Target, a bacterial head-to-tail stopper protein (possibly one domain of it): MYVKRKDTGEELFRGPASSAKAFYGNGTRLLDRIVDTTDPDNPVEIQAGVLVELELCYEDTTPEKLLYLADTDWYVVREQETGKPMPVEVRARRSAIRVSL

Starting binder, a 91-residue minibinder: GLSKSEQLRRARRRARRYGLSPDEQKPVDFVFKQLINGDPNDPETVEEAKTSVKELKRFLSVKQFRLVKRQLKRLARDNGWTEILAFLESQ

Predicted starting complex, target first:
């Protein structure tokens, strides 16, 4: 799995999907944050950082195609239970993955 | 030795003093869990943990990583992560 900044397209991380989700799964990151920990009992934030939006991208491999289906299965359940349709892009990608397996 | 849940509880309690944001605490907690619950004898698991430690070093400030590294070394020692412990000593 790889992670990009939405604003620049810069790749920030590439590695195991579990790590990508743990580090970047919230879809944002504070860049340039600085905390002074000189006194461990009184950490002080001296620079707040800038919030950047992220895109978590799946590799074009069978394990990550299956992972995408697993990660988006809840949309299928929600649509069946509530009638709220899944996002168009999710439906299209699920269909393309199923044809390609 | 301490139970897996007790190791995690103690590591989390100590880490509360490191000035981590919620977004920084999440990956720290993930790496704690890798070293507590993972198989230290599985080469794939060792490489995944190494990748996570390298990314954590890039993700945190130098001072924050130094503090978190103390906890990672303790967890690696207590759970038999010989290669991860050697890697952490070199950082």
């Amino acid at each position: 799995m790889y992670v990009k900044r939405k604003d620049t397209g810069e790749e920030l991380f590439r590695g195991p999907a579990s790590s990508a989700k743990a580090f970047y799964g919230n879809g944002t990151r504070l860049l340039d944050r600085i905390v002074d920990t000189t006194d461990p009992d009184n950490p002080v934030e001296i620079q707040a950082g800038v919030l950047v939006e992220l895109e978590l991208c799946y590799e074009d491999t069978t394990p990550e195609k299956l992972l995408y289906l697993a990660d988006t299965d809840w949309y299928v359940v929600r649509e069946q239970e509530t009638g709220k349709p899944m996002p168009v892009e999710v439906r299209a990608r699920r269909s393309a993955i199923r044809v390609s397996l | 030795g301490l139970s897996k849940s007790e190791q995690l509880r103690r590591a989390r309690r100590r880490a509360r003093r490191y000035g981590l944001s919620p977004d920084e605490q999440k990956p720290v907690d993930f790496v704690f869990k890798q070293l507590i619950n993972g198989d230290p004898n599985d080469p794939e698991t060792v490489e995944e943990a190494k990748t996570s430690v390298k990314e954590l070093k890039r993700f945190l400030s130098v001072k924050q990583f130094r503090l978190v590294k103390r906890q990672l070394k303790r967890l690696a020692r207590d759970n038999g992560w010989t290669e991860i412990l050697a890697f952490l000593e070199s950082q």

Proteins of this family are best known from tailed phages, where they help join the head to the tail. Every structure, contact and verdict below was computed from predicted models; nothing was measured at the bench.

The site combines a short target helix (Ser18 to Tyr24) with neighboring strands and loops. Phe13, Phe23 and Pro16 offer greasy surface, Ser18 and Ser19 are small and polar, and Arg29, Arg33, Asp36 and Asp41 carry charge. In the starting model, binder helices 2 and 3 covered the target helix, while Arg17 and Glu24 formed salt bridges with target Asp41 and Arg33. Each mutant below was made from the best design so far and compared with it.

## Mutant 1: F30M

The change replaced Phe30, in binder helix 2, with Met. It was computed to be strongly unfavorable, so the starting design remained the best design so far. Phe30 had packed against target Ser18, Ser19 and Ala22. With Met30 the model no longer placed the binder reliably, so no new contacts could be read. Met is flexible and lacks the flat ring, which may have made it a poorer filler here.

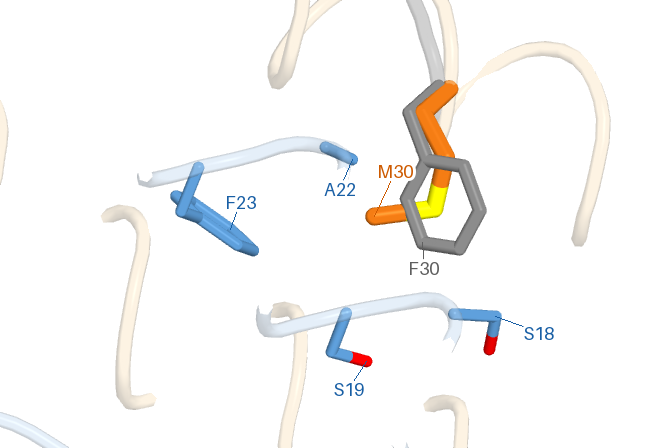
F30M in close-up, with the old side chain gray, the new one orange and target residues Ser18, Ser19, Ala22 and Phe23 blue. Throughout, dashed lines are the polar contacts of just the one model drawn; a bond that most other predictions lack is treated as absent in the text.

## Mutant 2: T51I

Thr51, in binder helix 3, became Ile. This change was computed to be favorable and was carried forward. Thr51 had packed on target Pro16 alone; Ile51 packed on both Pro16 and Phe13. The likely reason is that a larger, fully greasy side chain suits this nonpolar patch better than a small one carrying a hydroxyl.

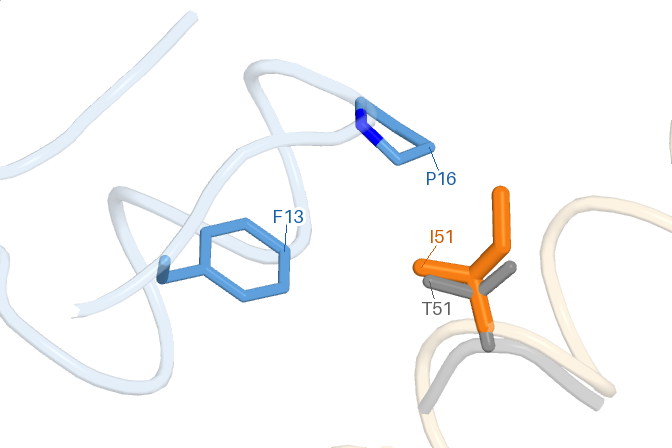
T51I beside target residues Phe13 and Pro16.

## Mutant 3: G19P and S52F

Two changes came together: G19P in a binder loop and S52F in helix 3. The pair was computed to be strongly unfavorable and was dropped. Gly19 had no steady target contact in the best design so far, whereas Ser52 hydrogen-bonded to target Ser19. The mutant gave no trustworthy placement. Phe cannot replace that side-chain hydrogen bond, and Pro stiffens a loop, so either change may have done the harm.

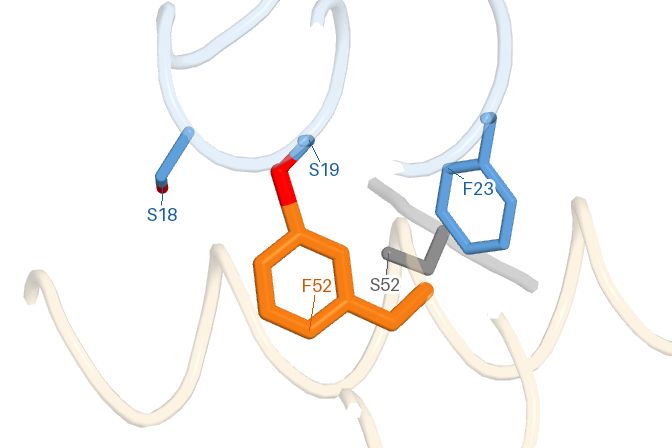
S52F near target residues Ser18, Ser19 and Phe23.

## Mutant 4: R66E

Arg66, in helix 4, was switched to Glu, reversing its charge. The change was computed to be neutral, and the best design so far was kept. Neither Arg66 nor Glu66 made a steady contact with the target, which probably explains why even a reversed charge mattered so little.

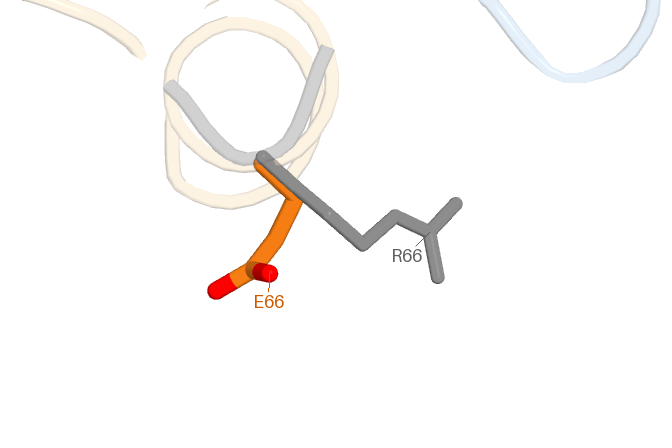
R66E in helix 4, with no target residue close enough to be drawn.

## Mutant 5: S52D and R66E

Here R66E was paired with S52D in helix 3. Together they were computed to be favorable, and both were carried forward. Asp52 kept the hydrogen bond to target Ser19 and also packed on Phe23. Elsewhere, the backbone of Gly19 hydrogen-bonded to target Arg33, Glu24 packed on Arg33, and the Ser61 side chain hydrogen-bonded to the backbone of Val35. Since R66E alone had been neutral in the same parent, S52D is the likelier source of the gain, perhaps because Asp is slightly larger than Ser yet still polar.

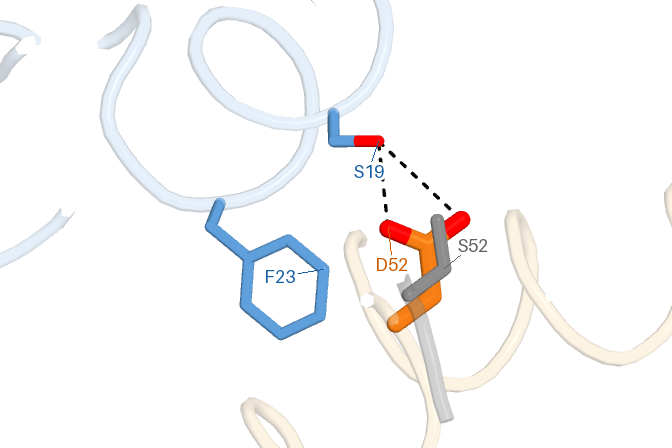
S52D beside target residues Ser19 and Phe23.

## Mutant 6: I51F and D52L

These neighboring changes in helix 3 enlarged one greasy residue and made an acidic one greasy. The pair was computed to be strongly unfavorable and was not kept. Phe51 still packed on target Phe13 and Pro16, and Leu52 still packed on Phe23, but the hydrogen bond to Ser19 was gone. Glu24 also lost its packing on Arg33, and Phe30 its packing on Ser18. Leu's inability to hydrogen-bond through its side chain may have contributed, though the pair cannot be separated.

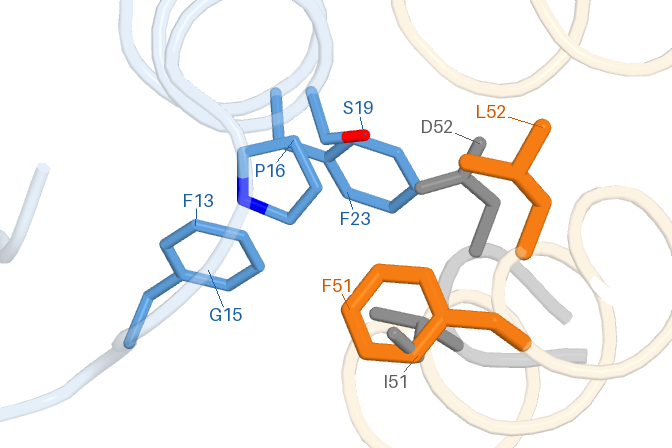
I51F and D52L near target residues Phe13, Gly15, Pro16, Ser19 and Phe23.

## Mutant 7: E55V and S61R

E55V altered helix 3, and S61R altered the loop that follows it. Together they were computed to be strongly unfavorable, leaving the best design so far in place. Glu55 had packed on target Phe13, Phe23 and Tyr24 and hydrogen-bonded to Tyr24; Ser61 had packed on Ile34 and hydrogen-bonded to the backbone of Val35. The mutant's pose was too uncertain to read. Val cannot make Glu's hydrogen bond and Arg is far bulkier than Ser, so both changes are suspects.

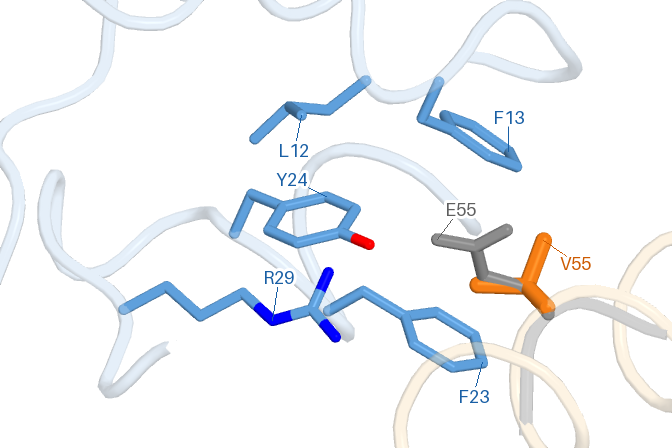
E55V laid onto the earlier design's pose, with target residues Leu12, Phe13, Phe23, Tyr24 and Arg29.

## Mutant 8: D52L and F59R

D52L was tried again, now with F59R, also in helix 3. The verdict was computed to be strongly unfavorable, and neither change was kept. Asp52 had contacted target Ser19 and Phe23, while Phe59 had packed on Phe23, Tyr24 and Arg29. No dependable pose emerged. Arg59 would have brought positive charge toward target Arg29, a plausible problem, but the lost acid at position 52 may matter as well.

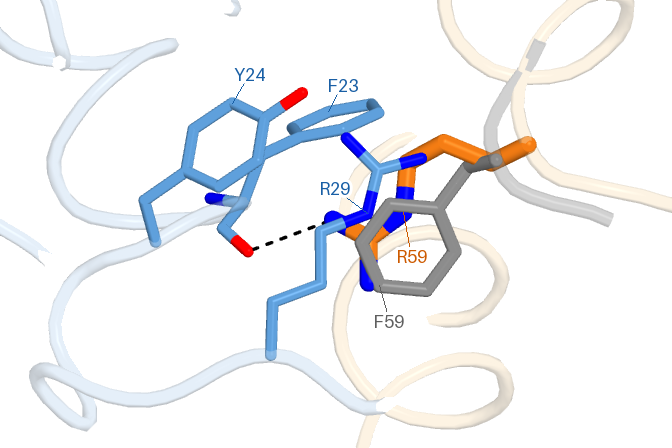
F59R near target residues Phe23, Tyr24 and Arg29.

## Mutant 9: E48K

Glu48, in helix 3, became Lys. The change was computed to be unfavorable, and Glu48 stayed. Locally this is surprising: Lys48 still packed on target Pro16 and added hydrogen bonds to Ser18 and Ser19. Contacts were lost farther away, however: Glu24 with Arg33, and Ser61 and Gln64 with Val35. The contacts do not show why a change at position 48 should disturb them.

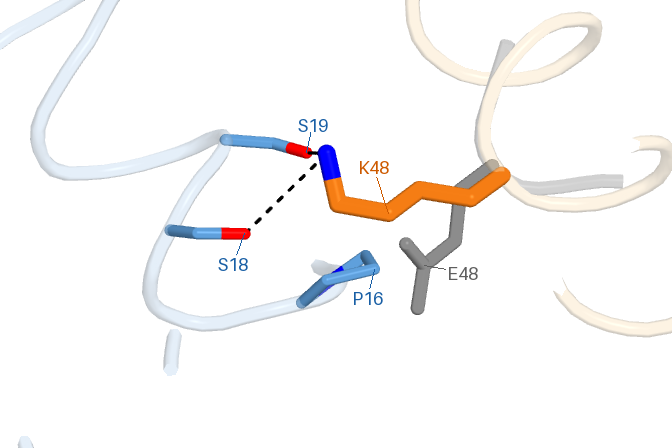
E48K beside target residues Pro16, Ser18 and Ser19.

## Mutant 10: F30W and R58Y

F30W, in helix 2, was combined with R58Y, in helix 3. The pair was computed to be unfavorable and was set aside. Trp30 kept packing on target Ser18 and Ala22 but lost Ser19. Arg58 had hydrogen-bonded through its side chain to the backbone of Leu12, despite sitting near the like charge of Arg29; Tyr58 made only marginal contact with Arg29. Losing the Leu12 hydrogen bond may have cost more than easing the repulsion gained, but F30W could share the blame.

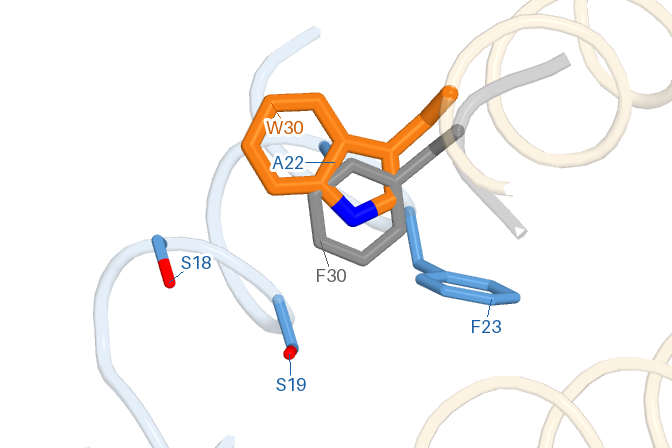
F30W near target residues Ser18, Ser19, Ala22 and Phe23.

## Mutant 11: L56H

Leu56, in helix 3, was changed to His. This was computed to be strongly unfavorable, and Leu56 was retained. Leu56 had packed on target Phe23, and with His56 the binder could no longer be placed with confidence. His is more polar than Leu, which probably makes it a poor partner for an aromatic, greasy surface.

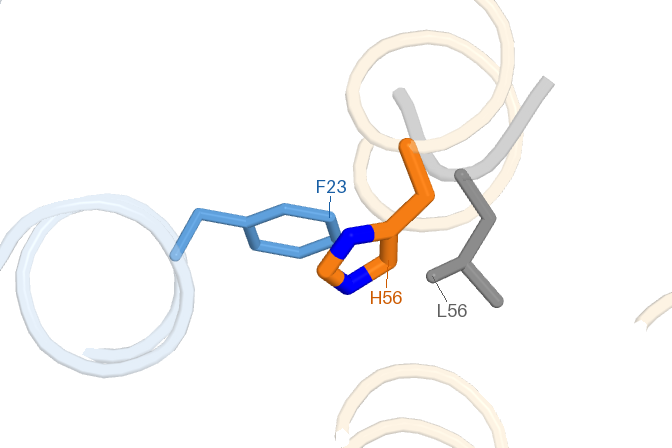
L56H laid onto the earlier design's pose, beside target residue Phe23.

## Mutant 12: K26Y and E55D

K26Y in helix 2 accompanied E55D in helix 3. The combination was computed to be strongly unfavorable and went no further. Lys26 had hydrogen-bonded through its side chain to the backbone of target Lys21 and packed on Ala22; Glu55 had contacted Phe13, Phe23 and Tyr24. The new pose was unreliable. Asp keeps Glu's charge but is shorter, so it may have failed to reach, though K26Y is equally open to suspicion.

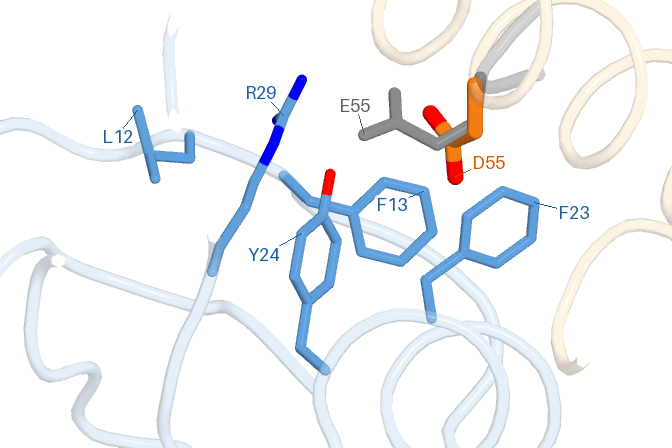
E55D laid onto the earlier design's pose, with target residues Leu12, Phe13, Phe23, Tyr24 and Arg29.

## Mutant 13: F59V and K63Q

F59V trimmed a side chain in helix 3, and K63Q removed a charge in helix 4. Together they were computed to be favorable, and both were carried forward. Val59 still packed on target Phe23 and Arg29 but gave up Tyr24. Lys63 had a salt bridge with Asp36 and a hydrogen bond to Thr38; Gln63 instead hydrogen-bonded to Thr37 and to the backbone of Thr37 and Thr38. Gln's neutral, polar side chain may suit that stretch, but the two contributions were not separated.

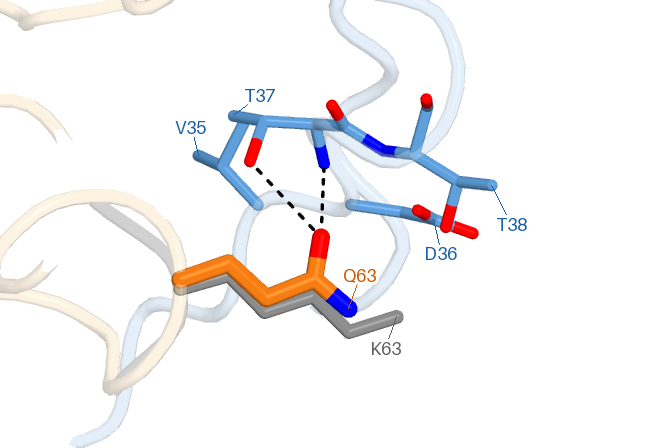
K63Q near target residues Val35, Asp36, Thr37 and Thr38.

## Mutant 14: S21D

Ser21, in a binder loop, became Asp. The change was computed to be unfavorable, and Ser21 was kept. Ser21 had made only slight contact with target Arg33, and Asp21 made none, despite its opposite charge. Arg17 lost its salt bridge with Asp41, and Gly19 its backbone hydrogen bond to Arg33. The added negative charge may have upset this charged edge, but the contacts do not settle it.

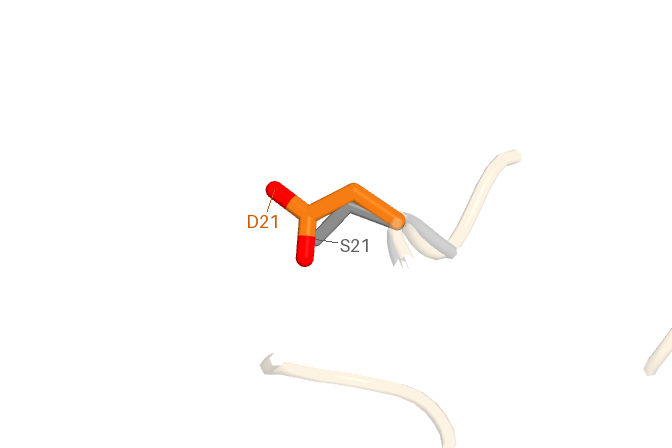
S21D with the old binder laid onto the new pose, and no target residue close enough to be drawn.

## Mutant 15: K26I and L56W

K26I in helix 2 was joined by L56W in helix 3. The pair was computed to be strongly unfavorable, so both original residues stayed. Lys26 had contacted target Lys21 and Ala22, and Leu56 had packed on Phe23; the mutant offered no reliable pose. Ile cannot replace the Lys hydrogen bond, and Trp is much larger than Leu, so either could be at fault.

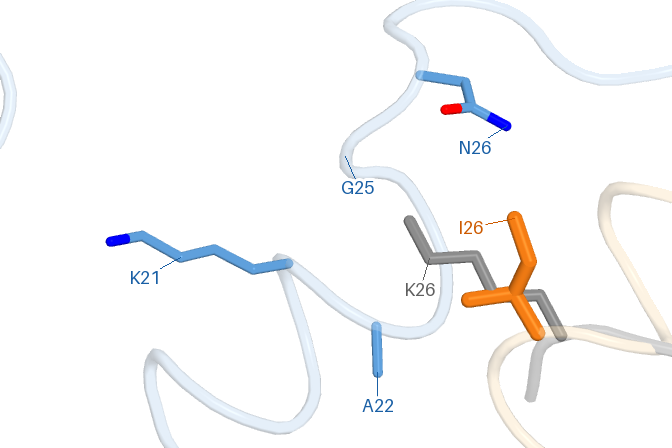
K26I near target residues Lys21, Ala22, Gly25 and Asn26.

## Mutant 16: L67F

Leu67, in helix 4, was enlarged to Phe. The change was computed to be unfavorable and was rejected. Leu67 had packed on target Thr37, whereas Phe67 held no steady contact. Ser61 and Gln64 also lost their contacts with Val35. The bulkier ring probably fitted less well here.

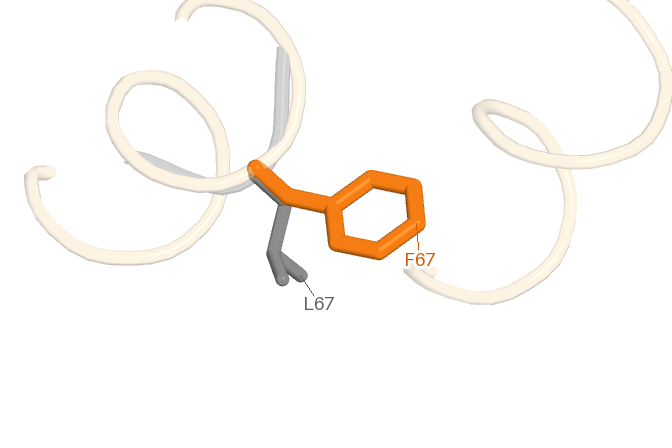
L67F with the old binder laid onto the new pose, and no target residue close enough to be drawn.

## Mutant 17: D52N and Q64A

D52N in helix 3 came with Q64A in helix 4. Together they were computed to be unfavorable, and neither was kept. Asn52 preserved both the hydrogen bond to target Ser19 and the packing on Phe23, but Ala64 lost Gln64's packing on Val35. Ser61 and Gln63 also lost hydrogen bonds to the target backbone. Ala's short side chain is a likely contributor, though the lost charge at position 52 cannot be excluded.

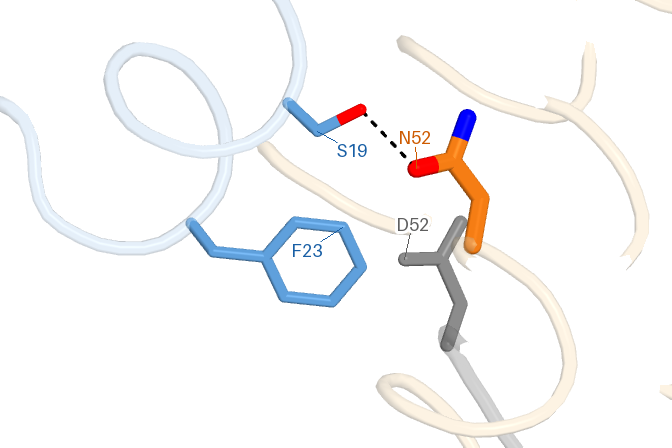
D52N beside target residues Ser19 and Phe23.

## The best design overall

The best design was mutant 13, which carried T51I, S52D, R66E, F59V and K63Q. It was computed to be far more favorable than the starting design, with a confidently predicted interface.

Final binder: GLSKSEQLRRARRRARRYGLSPDEQKPVDFVFKQLINGDPNDPETVEEAKIDVKELKRVLSVQQFELVKRQLKRLARDNGWTEILAFLESQ

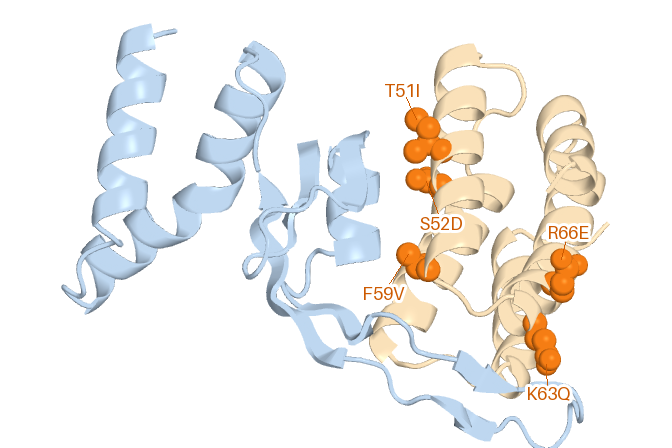
The whole final complex, with the target pale blue, the binder pale orange and the side chains that differ from the start shown as orange spheres.

## What this target wants from a binder

The predictions favor a helix 3 that meets the target's greasy patch with well-sized side chains. Position 51 favors Ile over Thr, against Phe13 and Pro16. Position 56 favors Leu against Phe23: His failed alone, and Trp failed in a pair. Position 59 accepted Val alongside K63Q, while Arg failed in a pair.

Polar groups are needed within that patch too. Asp52 reaches Ser19 and Phe23, and Leu there failed in two different pairs. Glu55 seems to need both its length and its acid, since Val and Asp each failed, though always with a partner change. In helix 2, Phe30 is favored over Met, and less certainly over Trp; Lys26 also looks worth keeping, though its replacements were tested only in pairs.

At the edges, the models favor Gln63 near Thr37 and Thr38, Leu67 on Thr37, and small Ser61 near Val35, the last judged only from a paired change. Arg17 and Glu24 pair with Asp41 and Arg33 and were never varied. Position 66 touches nothing and tolerated a charge reversal.

What to avoid, on these predictions, is a polar replacement for Leu56, extra bulk at position 67, and new charge at positions 21 or 48, even where a local contact looks attractive.